The target was a response regulator receiver domain-containing protein from Caulobacteraceae.

Target sequence: MTGTTSPLAGPAVVLVEGDPAVTHAIEFAFGLEGLEVSSYPSGADTLASERPRAAGCLVVDYKLPDMDGLELLEQLRAKGVSAPAILIATNPRAVMRQRALAAGAPIVEMPLLNDGLLDTVKQALGAQPGPC

Starting binder sequence: QSAEELLREAARLLLRIAFTYAALERKNGSNPKSSEAGYFVFKKHYKALYRAAILFNSSSSSEELAAPLAELREFLSRIFEEIAEAAQ

Here is the predicted structure of the unmutated complex.
């Protein structure tokens, strides 16, 4: 049995976000939901870490200080990071939507006028059927 | 309504406020003044929510926090409505 890639050893969410106010708000709100967050302020910092391999879910801002978030996701995939990914974007145009779809990364659009980010993350983490 | 539920609702409102400010900053890249004022309001209330969460997690009498948390949630709802209008 392979055991070196177990997702149970890592955070529930890896967040890549350059805006500290957004980072702190996500860490706080997700923490109250029991979701451990490891955050990185740039694509380079994320790529330098092994933590994303063990993540349950990735939340990546399209706008990062050093690269775009879909470019980062491609590099993470090339390094074997397979966790579900969610893209945060402002006013995504058709080309960005097509790139995100091809990458399998649903877009949560800013400004956030509802609980869509948290709900999308919970769905990505808990693909298990709930009681019904 | 339990204090735990009120705290979670307030945290979700704070998250929406933070995202709305971030979106405004991206639209006003060369005009940070309006986003700056909103950011100060966010930063102030983020600290209050963080403190409330610490007290809630460490307290066996979390029900005593329900009334203060309900007031905080209503305050944050009014802030969000003002900011969401500005983000339109």
């Amino acid at each position: 049995m392979t055991g070196t890639t177990s997702p149970l050893a890592g955070p529930a969410v890896v967040l890549v976000e350059g805006d500290p106010a957004v980072t702190h708000a996500i860490e706080f709100a997700f923490g109250l939901e029991g979701l451990e967050v490891s955050s990185y302020p740039s694509g380079a910092d994320t790529l330098a870490s092994e933590r994303p391999r063990a993540a349950g879910c990735l939340v990546v801002d399209y706008k990062l200080p050093d690269m775009d978030g879909l470019e980062l996701l491609e590099q993470l995939r090339a390094k074997g990071v397979s966790a579900p990914a969610i893209l945060i974007a402002t006013n995504p145009r058709a080309v960005m939507r097509q790139r995100a779809l091809a990458a399998g990364a649903p877009i949560v659009e800013m400004p956030l006028l509802n609980d869509g980010l948290l709900d999308t993350v919970k769905q990505a983490l808990g693909a298990q059927p709930g009681p019904c | 309504q339990s204090a735990e539920e009120l705290l979670r609702e307030a945290a979700r409102l704070l998250l929406r406020i933070a995202f709305t400010y971030a979106a405004l900053e991206r639209k006003n890249g060369s005009n940070p003044k309006s986003s700056e004022a909103g950011y100060f309001v966010f930063k102030k209330h983020y600290k209050a929510l963080y403190r409330a969460a610490i007290l809630f997690n460490s307290s066996s009498s979390s029900e005593e926090l329900a009334a203060p948390l309900a007031e905080l949630r209503e305050f944050l709802s009014r802030i969000f409505e003002e900011i969401a209008e500005a983000a339109q």

All structures described here were modelled, and every effect on binding is a prediction drawn from them rather than a measurement.

## Trial 1: N57D

N57D placed a negative charge in the binder's second helix. The starting design had no reliable docking position, so no partners could be assigned to Asn57. The edit was predicted to stabilize the complex and was kept. Asp57 made no lasting contact with the target, leaving the gain unexplained.

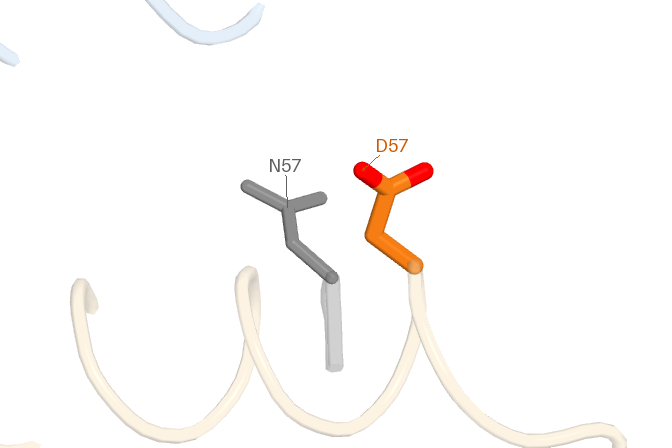
Close-up of N57D, with the old side chain in gray and the new one in orange; target residues, blue in these close-ups, are too distant to appear here. Dashes in these pictures mark polar contacts in a single prediction; the text follows the consensus of the predictions, so the two can differ.

## Trial 2: A23Q

Ala23, in the binder's first helix, rested against target Met110 and Pro111. With A23Q, the modelled interaction got weaker, and the edit was dropped. The variant could not be placed on the target with confidence. This close approach to a target loop probably left too little room for a longer, polar side chain.

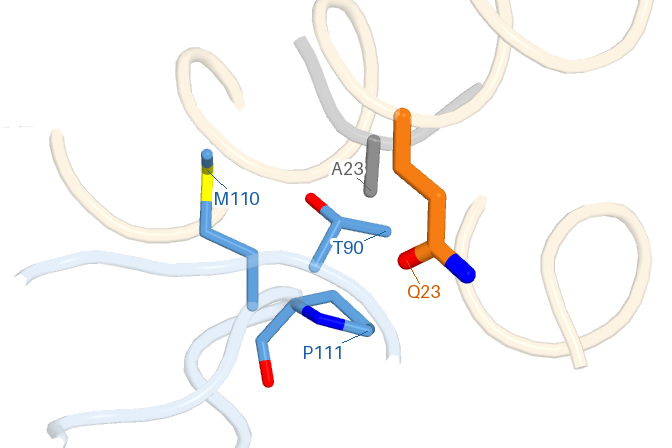
A23Q with target Thr90, Met110 and Pro111.

## Trial 3: F19L

F19L reduced a first-helix side chain that touched target Val22, Ile26, Ile88, Met110, Leu112 and Leu117. The variant came out ahead in the prediction and became the best design so far. Leu19 retained Val22, Met110 and Leu112, while binder Arg16 gained a hydrogen bond to the backbone of target Leu113. Although binder Ala18 and Phe42 lost some contacts, the smaller hydrophobic residue may have let the helix seat more comfortably.

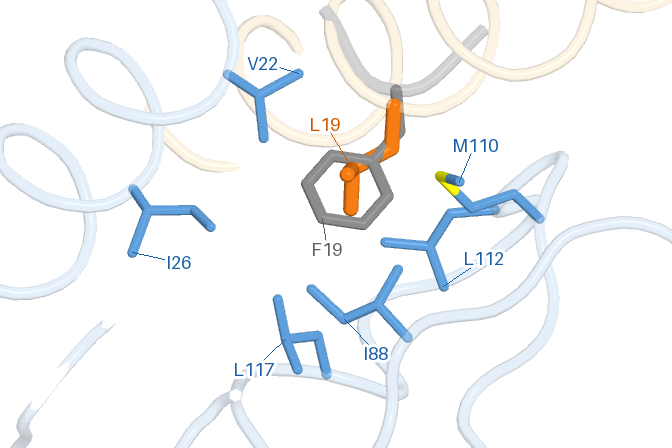
F19L among target Val22, Ile26, Ile88, Met110, Leu112 and Leu117.

## Trial 4: L14Y + Y39A

Leu14, in the binder's first helix, lay against target Phe28, and Tyr39, in the second, grazed target Asp19 and Ala21. The pair left the predicted interaction essentially unchanged and was not adopted. Tyr14 met target Ala25 instead, Ala39 was out of contact, and binder Ala18 lost target Val22. Either both positions were tolerant or the effects offset each other.

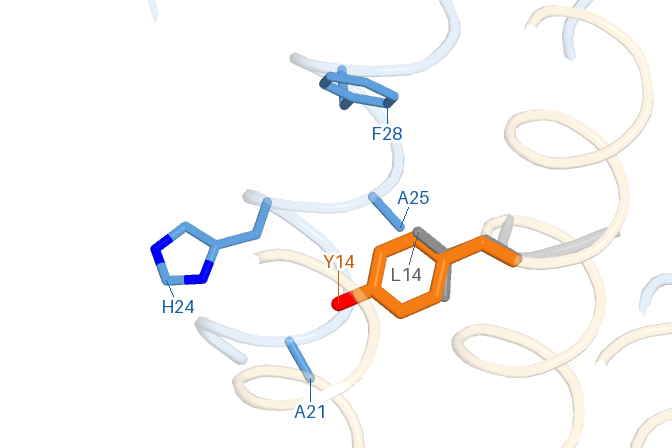
L14Y with target Ala21, His24, Ala25 and Phe28.

## Trial 5: Y46L

Y46L replaced a second-helix aromatic residue that leaned on target His24. The variant finished level in the prediction, so Tyr46 stayed. Leu46 touched target Ala21, and binder Arg26 picked up target Thr90. Leucine apparently offered enough nonpolar surface to stand in for the ring.

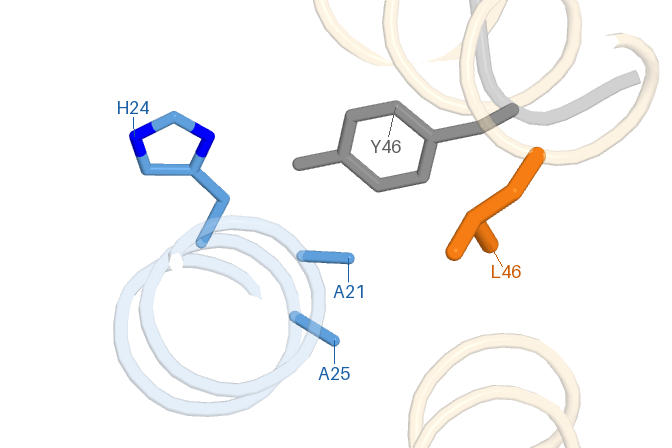
Y46L near target Ala21, His24 and Ala25.

## Trial 6: L15K + R26M

Both edits fell in the binder's first helix. Leu15 sat against target Ala25, Ile26 and Ala29, while Arg26 formed salt bridges with target Glu17 and Asp61 and touched Lys63 and Met110. Together the edits were predicted to destabilize the complex severely and were rejected. No dependable binding position remained. Burying lysine in a hydrophobic patch and removing the salt bridges were both plausible costs, which this trial could not separate.

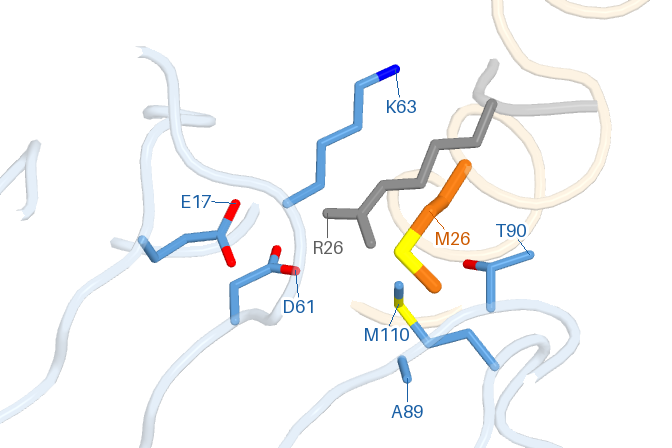
R26M, laid onto the earlier design's pose, with target Glu17, Asp61, Lys63 and Met110.

## Trial 7: L15V + L65I

L15V shortened the binder side chain facing target Ala25, Ile26 and Ala29, and L65I altered a third-helix residue outside the interface. The modelled interaction got stronger, and both edits were carried forward. Val15 kept Ala25 and Ile26, while Ile65 remained out of contact. Binder Leu14 lost target Phe28, but binder Tyr46 gained it, and binder Phe42 reached target Ala25. Valine may have let the second helix settle closer, although neither edit was tested alone.

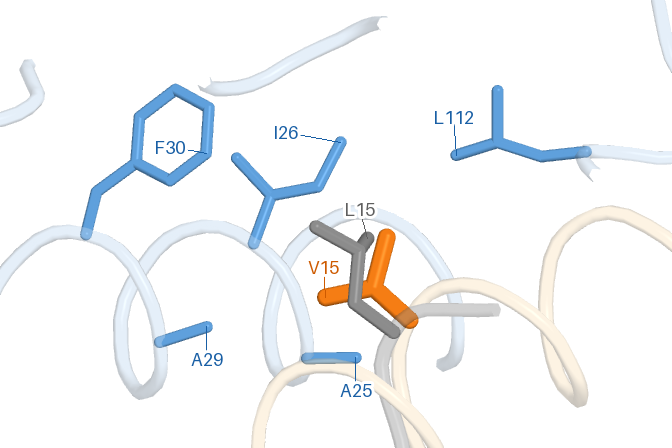
L15V with target Ala25, Ile26, Ala29, Phe30 and Leu112.

## Trial 8: Y46V

Binder Tyr46 now lay against target Phe28. Y46V came out behind in the prediction and was discarded. Val46 touched target His24 rather than Phe28, and binder Phe42 lost target Ala25. Since leucine had been tolerated here, valine was probably too short, or its branched shape less suited to the helix.

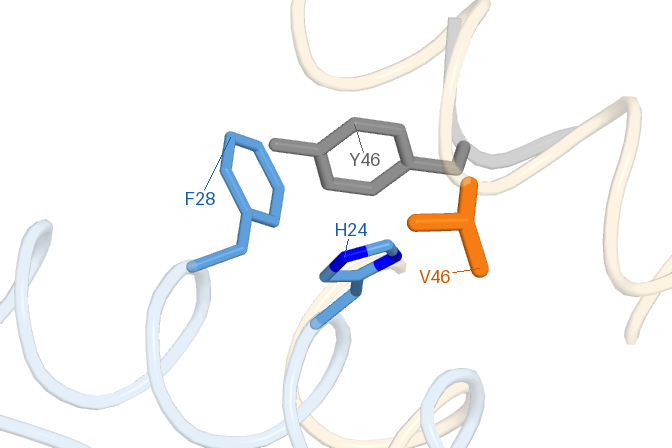
Y46V beside target His24 and Phe28.

## Trial 9: R12Y + L49W

Arg12, in the binder's first helix, formed salt bridges with target Glu33 and Asp115 and touched Leu118. Leu49, in the second, contacted target Phe28. With both replaced, the modelled interaction got much weaker, and neither edit was kept. Tyr12 met target Ala29 and Leu32 and hydrogen-bonded to Glu33, while Trp49 touched Phe28 and Leu32. The binder shifted, and its Leu7 and Arg8 let go of target Leu32. Lost charge pairing, added bulk or both could have been responsible.

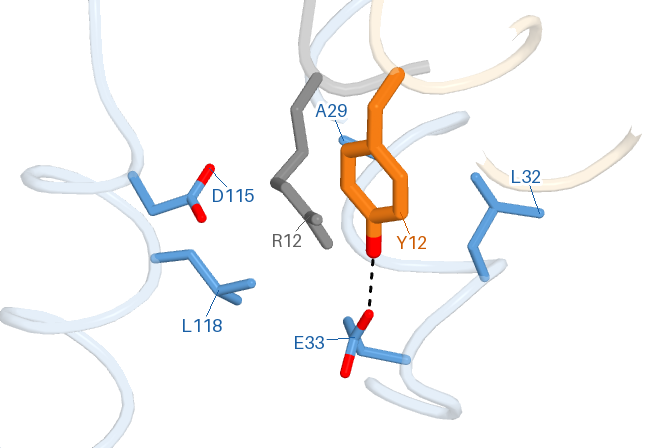
R12Y with target Ala29, Leu32, Glu33, Asp115 and Leu118.

## Trial 10: L49F + Y50H

These edits changed second-helix neighbors, Leu49 and Tyr50, which both rested on target Phe28. The variant fell far behind in the prediction and was set aside. Phe49 still touched Phe28, but His50 lost the target. Binder Tyr46 also lost Phe28, and binder Arg8 and Phe42 gave up contacts. A ring at position 49 may have crowded the site, though the histidine could also have contributed.

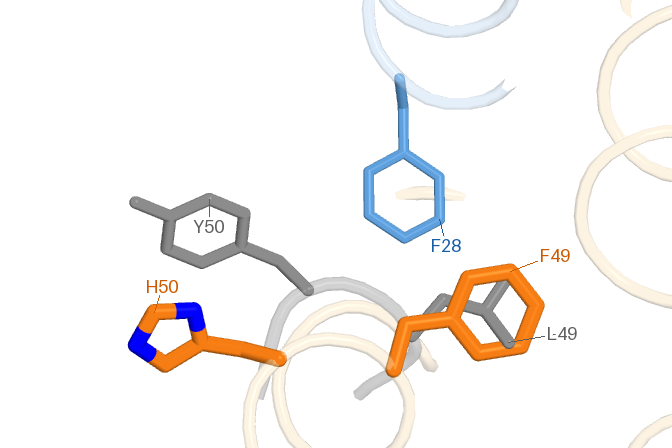
L49F + Y50H around target Phe28.

## Trial 11: Y50R

Y50R exchanged the binder tyrosine beside target Phe28 for a long, positively charged residue. It was predicted to stabilize the complex and joined the best design so far. Arg50 still touched Phe28, so the contacts alone did not explain the gain. Arginine can lie favorably against an aromatic ring, which may have helped.

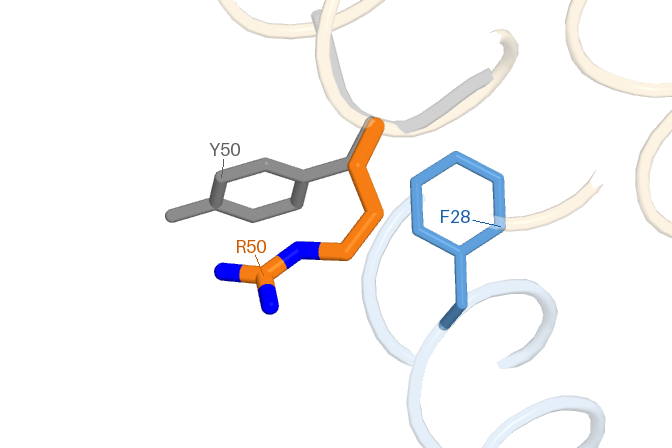
Y50R next to target Phe28.

## Trial 12: A53K

One helical turn further along the binder, Ala53 also touched target Phe28. The modelled interaction got stronger with A53K, and the edit was retained. Lys53 reached both Phe28 and target Leu32. Its long hydrocarbon stem probably covered more of this nonpolar surface while leaving the charged tip in water.

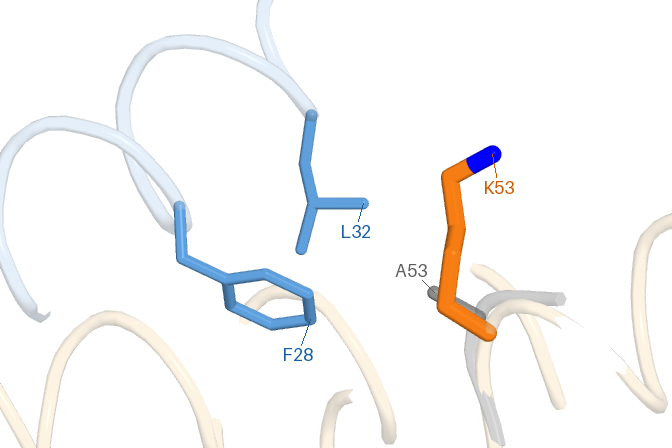
A53K with target Phe28 and Leu32.

## Trial 13: E71R

E71R reversed the charge of a third-helix residue that had no persistent partner on the target. It made no appreciable difference to the prediction and was not kept. Arg71 was likewise out of contact, which probably explained the indifference.

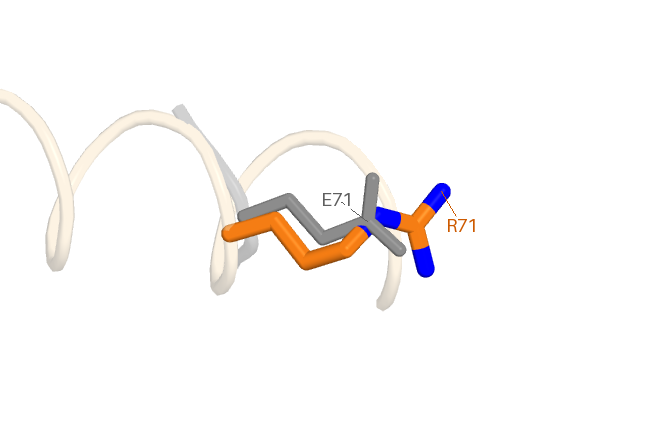
E71R, with no target residue near enough to be drawn.

## Trial 14: L6R

Leu6, near the start of the binder's first helix, also lay clear of the target. L6R was predicted to destabilize the complex greatly and was rejected. Arg6 gained no partner, so the interface contacts offered no explanation. The leucine may have helped hold the binder's own helices together.

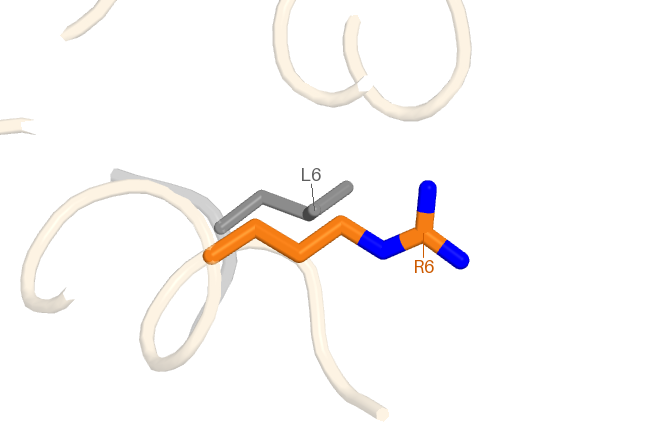
L6R, with no target residue within drawing range.

## Trial 15: Y46L

Y46L was tried again on the updated binder, in which Tyr46 touched target His24 and Phe28. Predicted binding was again about the same, and tyrosine remained. Leu46 preserved both contacts, although binder Leu19 lost target Leu112 and binder Thr20 lost target Pro111. Adequate reach seemed to matter more here than an aromatic ring.

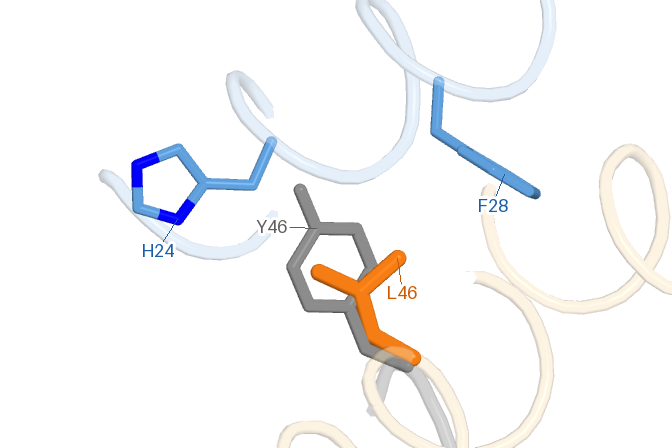
Y46L with target His24 and Phe28.

## Trial 16: R26N

At this stage, binder Arg26 formed a salt bridge with target Asp61 and lay along Lys63. R26N neither strengthened nor weakened the modelled interaction noticeably, and it was not adopted. Asn26 touched Lys63 and hydrogen-bonded to it, while binder Ala23 lost target Met110. The new bond may have compensated for the salt bridge. A positive charge thus seemed dispensable here, casting more suspicion on L15K in trial 6 without clearing the methionine.

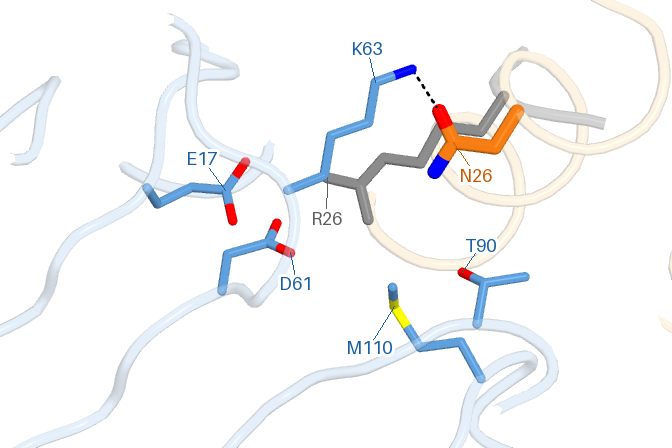
R26N with target Glu17, Asp61, Lys63, Thr90 and Met110.

## Trial 17: R16K + L49Q

Binder Arg16 touched target Leu112 and Asn114 and hydrogen-bonded to the backbone of Leu113, while binder Leu49 lay against target Phe28. The pair came out behind in the prediction and was dropped. Lys16 kept the neighbors but not the hydrogen bond, and Gln49 only brushed target His24 and Ala25. Binder Leu14 and Ala52 moved onto Phe28, while binder Arg8, Arg12 and Tyr39 lost contacts. Either the missing hydrogen bond or the loss of leucine's nonpolar surface could have accounted for the decline.

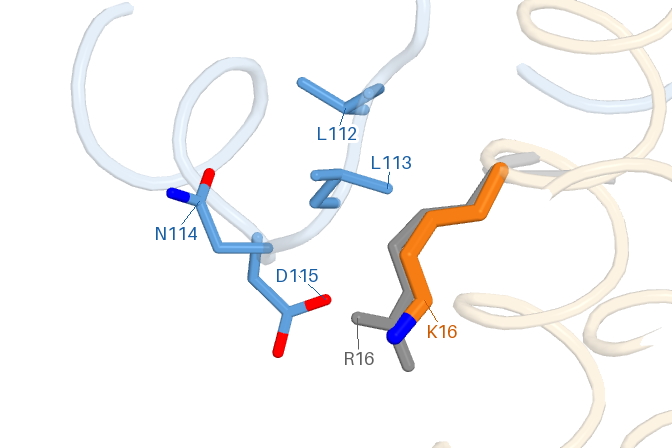
R16K beside target Leu112, Leu113, Asn114 and Asp115.

## Trial 18: A22Q + A52M

Ala22, in the binder's first helix, only just reached target Asp19 and Val22, and Ala52, in the second, had no regular partner. The edits were predicted to stabilize the complex, and both entered the best design so far. Gln22 hydrogen-bonded to target Glu17 and rested against Val22, and binder Arg26 gained a hydrogen bond to the backbone of target Lys63. Met52 stayed out of contact. The added polar bonds were a plausible cause, but an indirect contribution from methionine could not be excluded.

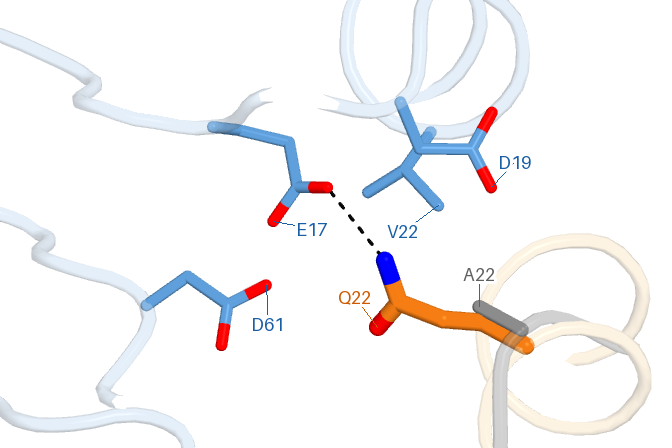
A22Q with target Glu17, Asp19, Val22 and Asp61.

## Trial 19: L7I + F80L

Leu7, in the binder's first helix, touched target Leu32, and Phe80, in the third, touched target Leu113. The variant roughly tied in the prediction and was not taken forward. Ile7 retained Leu32, Leu80 lost contact, and binder Arg16 gained a hydrogen bond to the backbone of target Leu112. These peripheral positions appeared to tolerate modest hydrophobic changes.

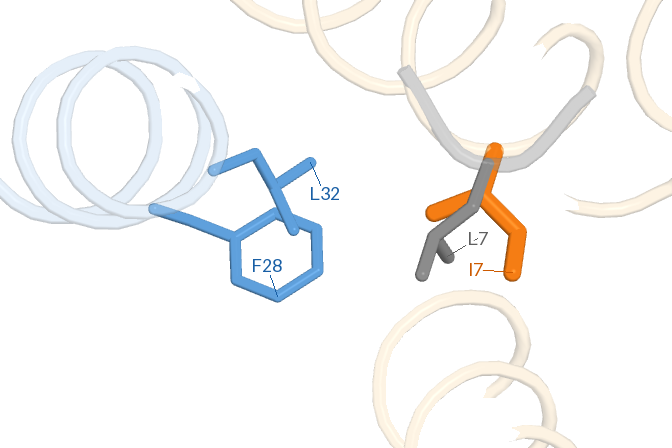
L7I near target Phe28 and Leu32.

## The resulting design and the target's preferences

The best design overall came from trial 18 and carried L15V + F19L + A22Q + Y50R + A52M + A53K + N57D + L65I. It came out far ahead of the starting design in the prediction, with a confidently modelled interface.

Final binder sequence: QSAEELLREAARLLVRIALTYQALERKNGSNPKSSEAGYFVFKKHYKALRRMKILFDSSSSSEEIAAPLAELREFLSRIFEEIAEAAQ

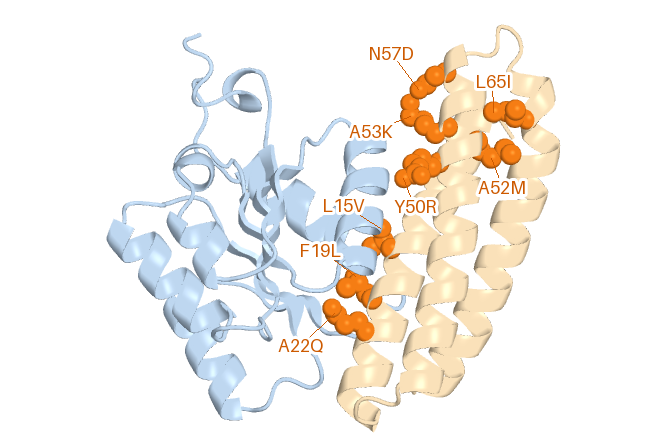
The whole final complex, with the target in pale blue, the binder in pale orange and side chains that differ from the start as orange spheres.

The predictions favored a first helix with compact nonpolar residues at its center: Val15 against target Ala25 and Ile26, Leu19 against target Val22, Met110 and Leu112, and a small Ala23 beside target Pro111. Polar contacts flanked this core. Binder Arg8, Arg12 and Arg16 paired with target Glu33 or Asp115, and Arg16 also bonded to the backbone of target Leu113. At the other end, binder Gln22 met target Glu17, and position 26 accepted arginine or asparagine near target Lys63.

On the second helix, the predictions favored covering target Phe28 and Leu32, with tyrosine or leucine at position 46, leucine at 49 and lysine at 53. Arginine was preferred to tyrosine at 50, although its contact did not persist in the final model.

The edits to avoid, by these predictions, were glutamine at binder position 23, valine at 46 and arginine at 6, even though the last lay outside the interface. Lysine at 15, methionine at 26, histidine at 50 and replacement of Arg12, Arg16 or Leu49 were also suspect, but each was tested only alongside another edit.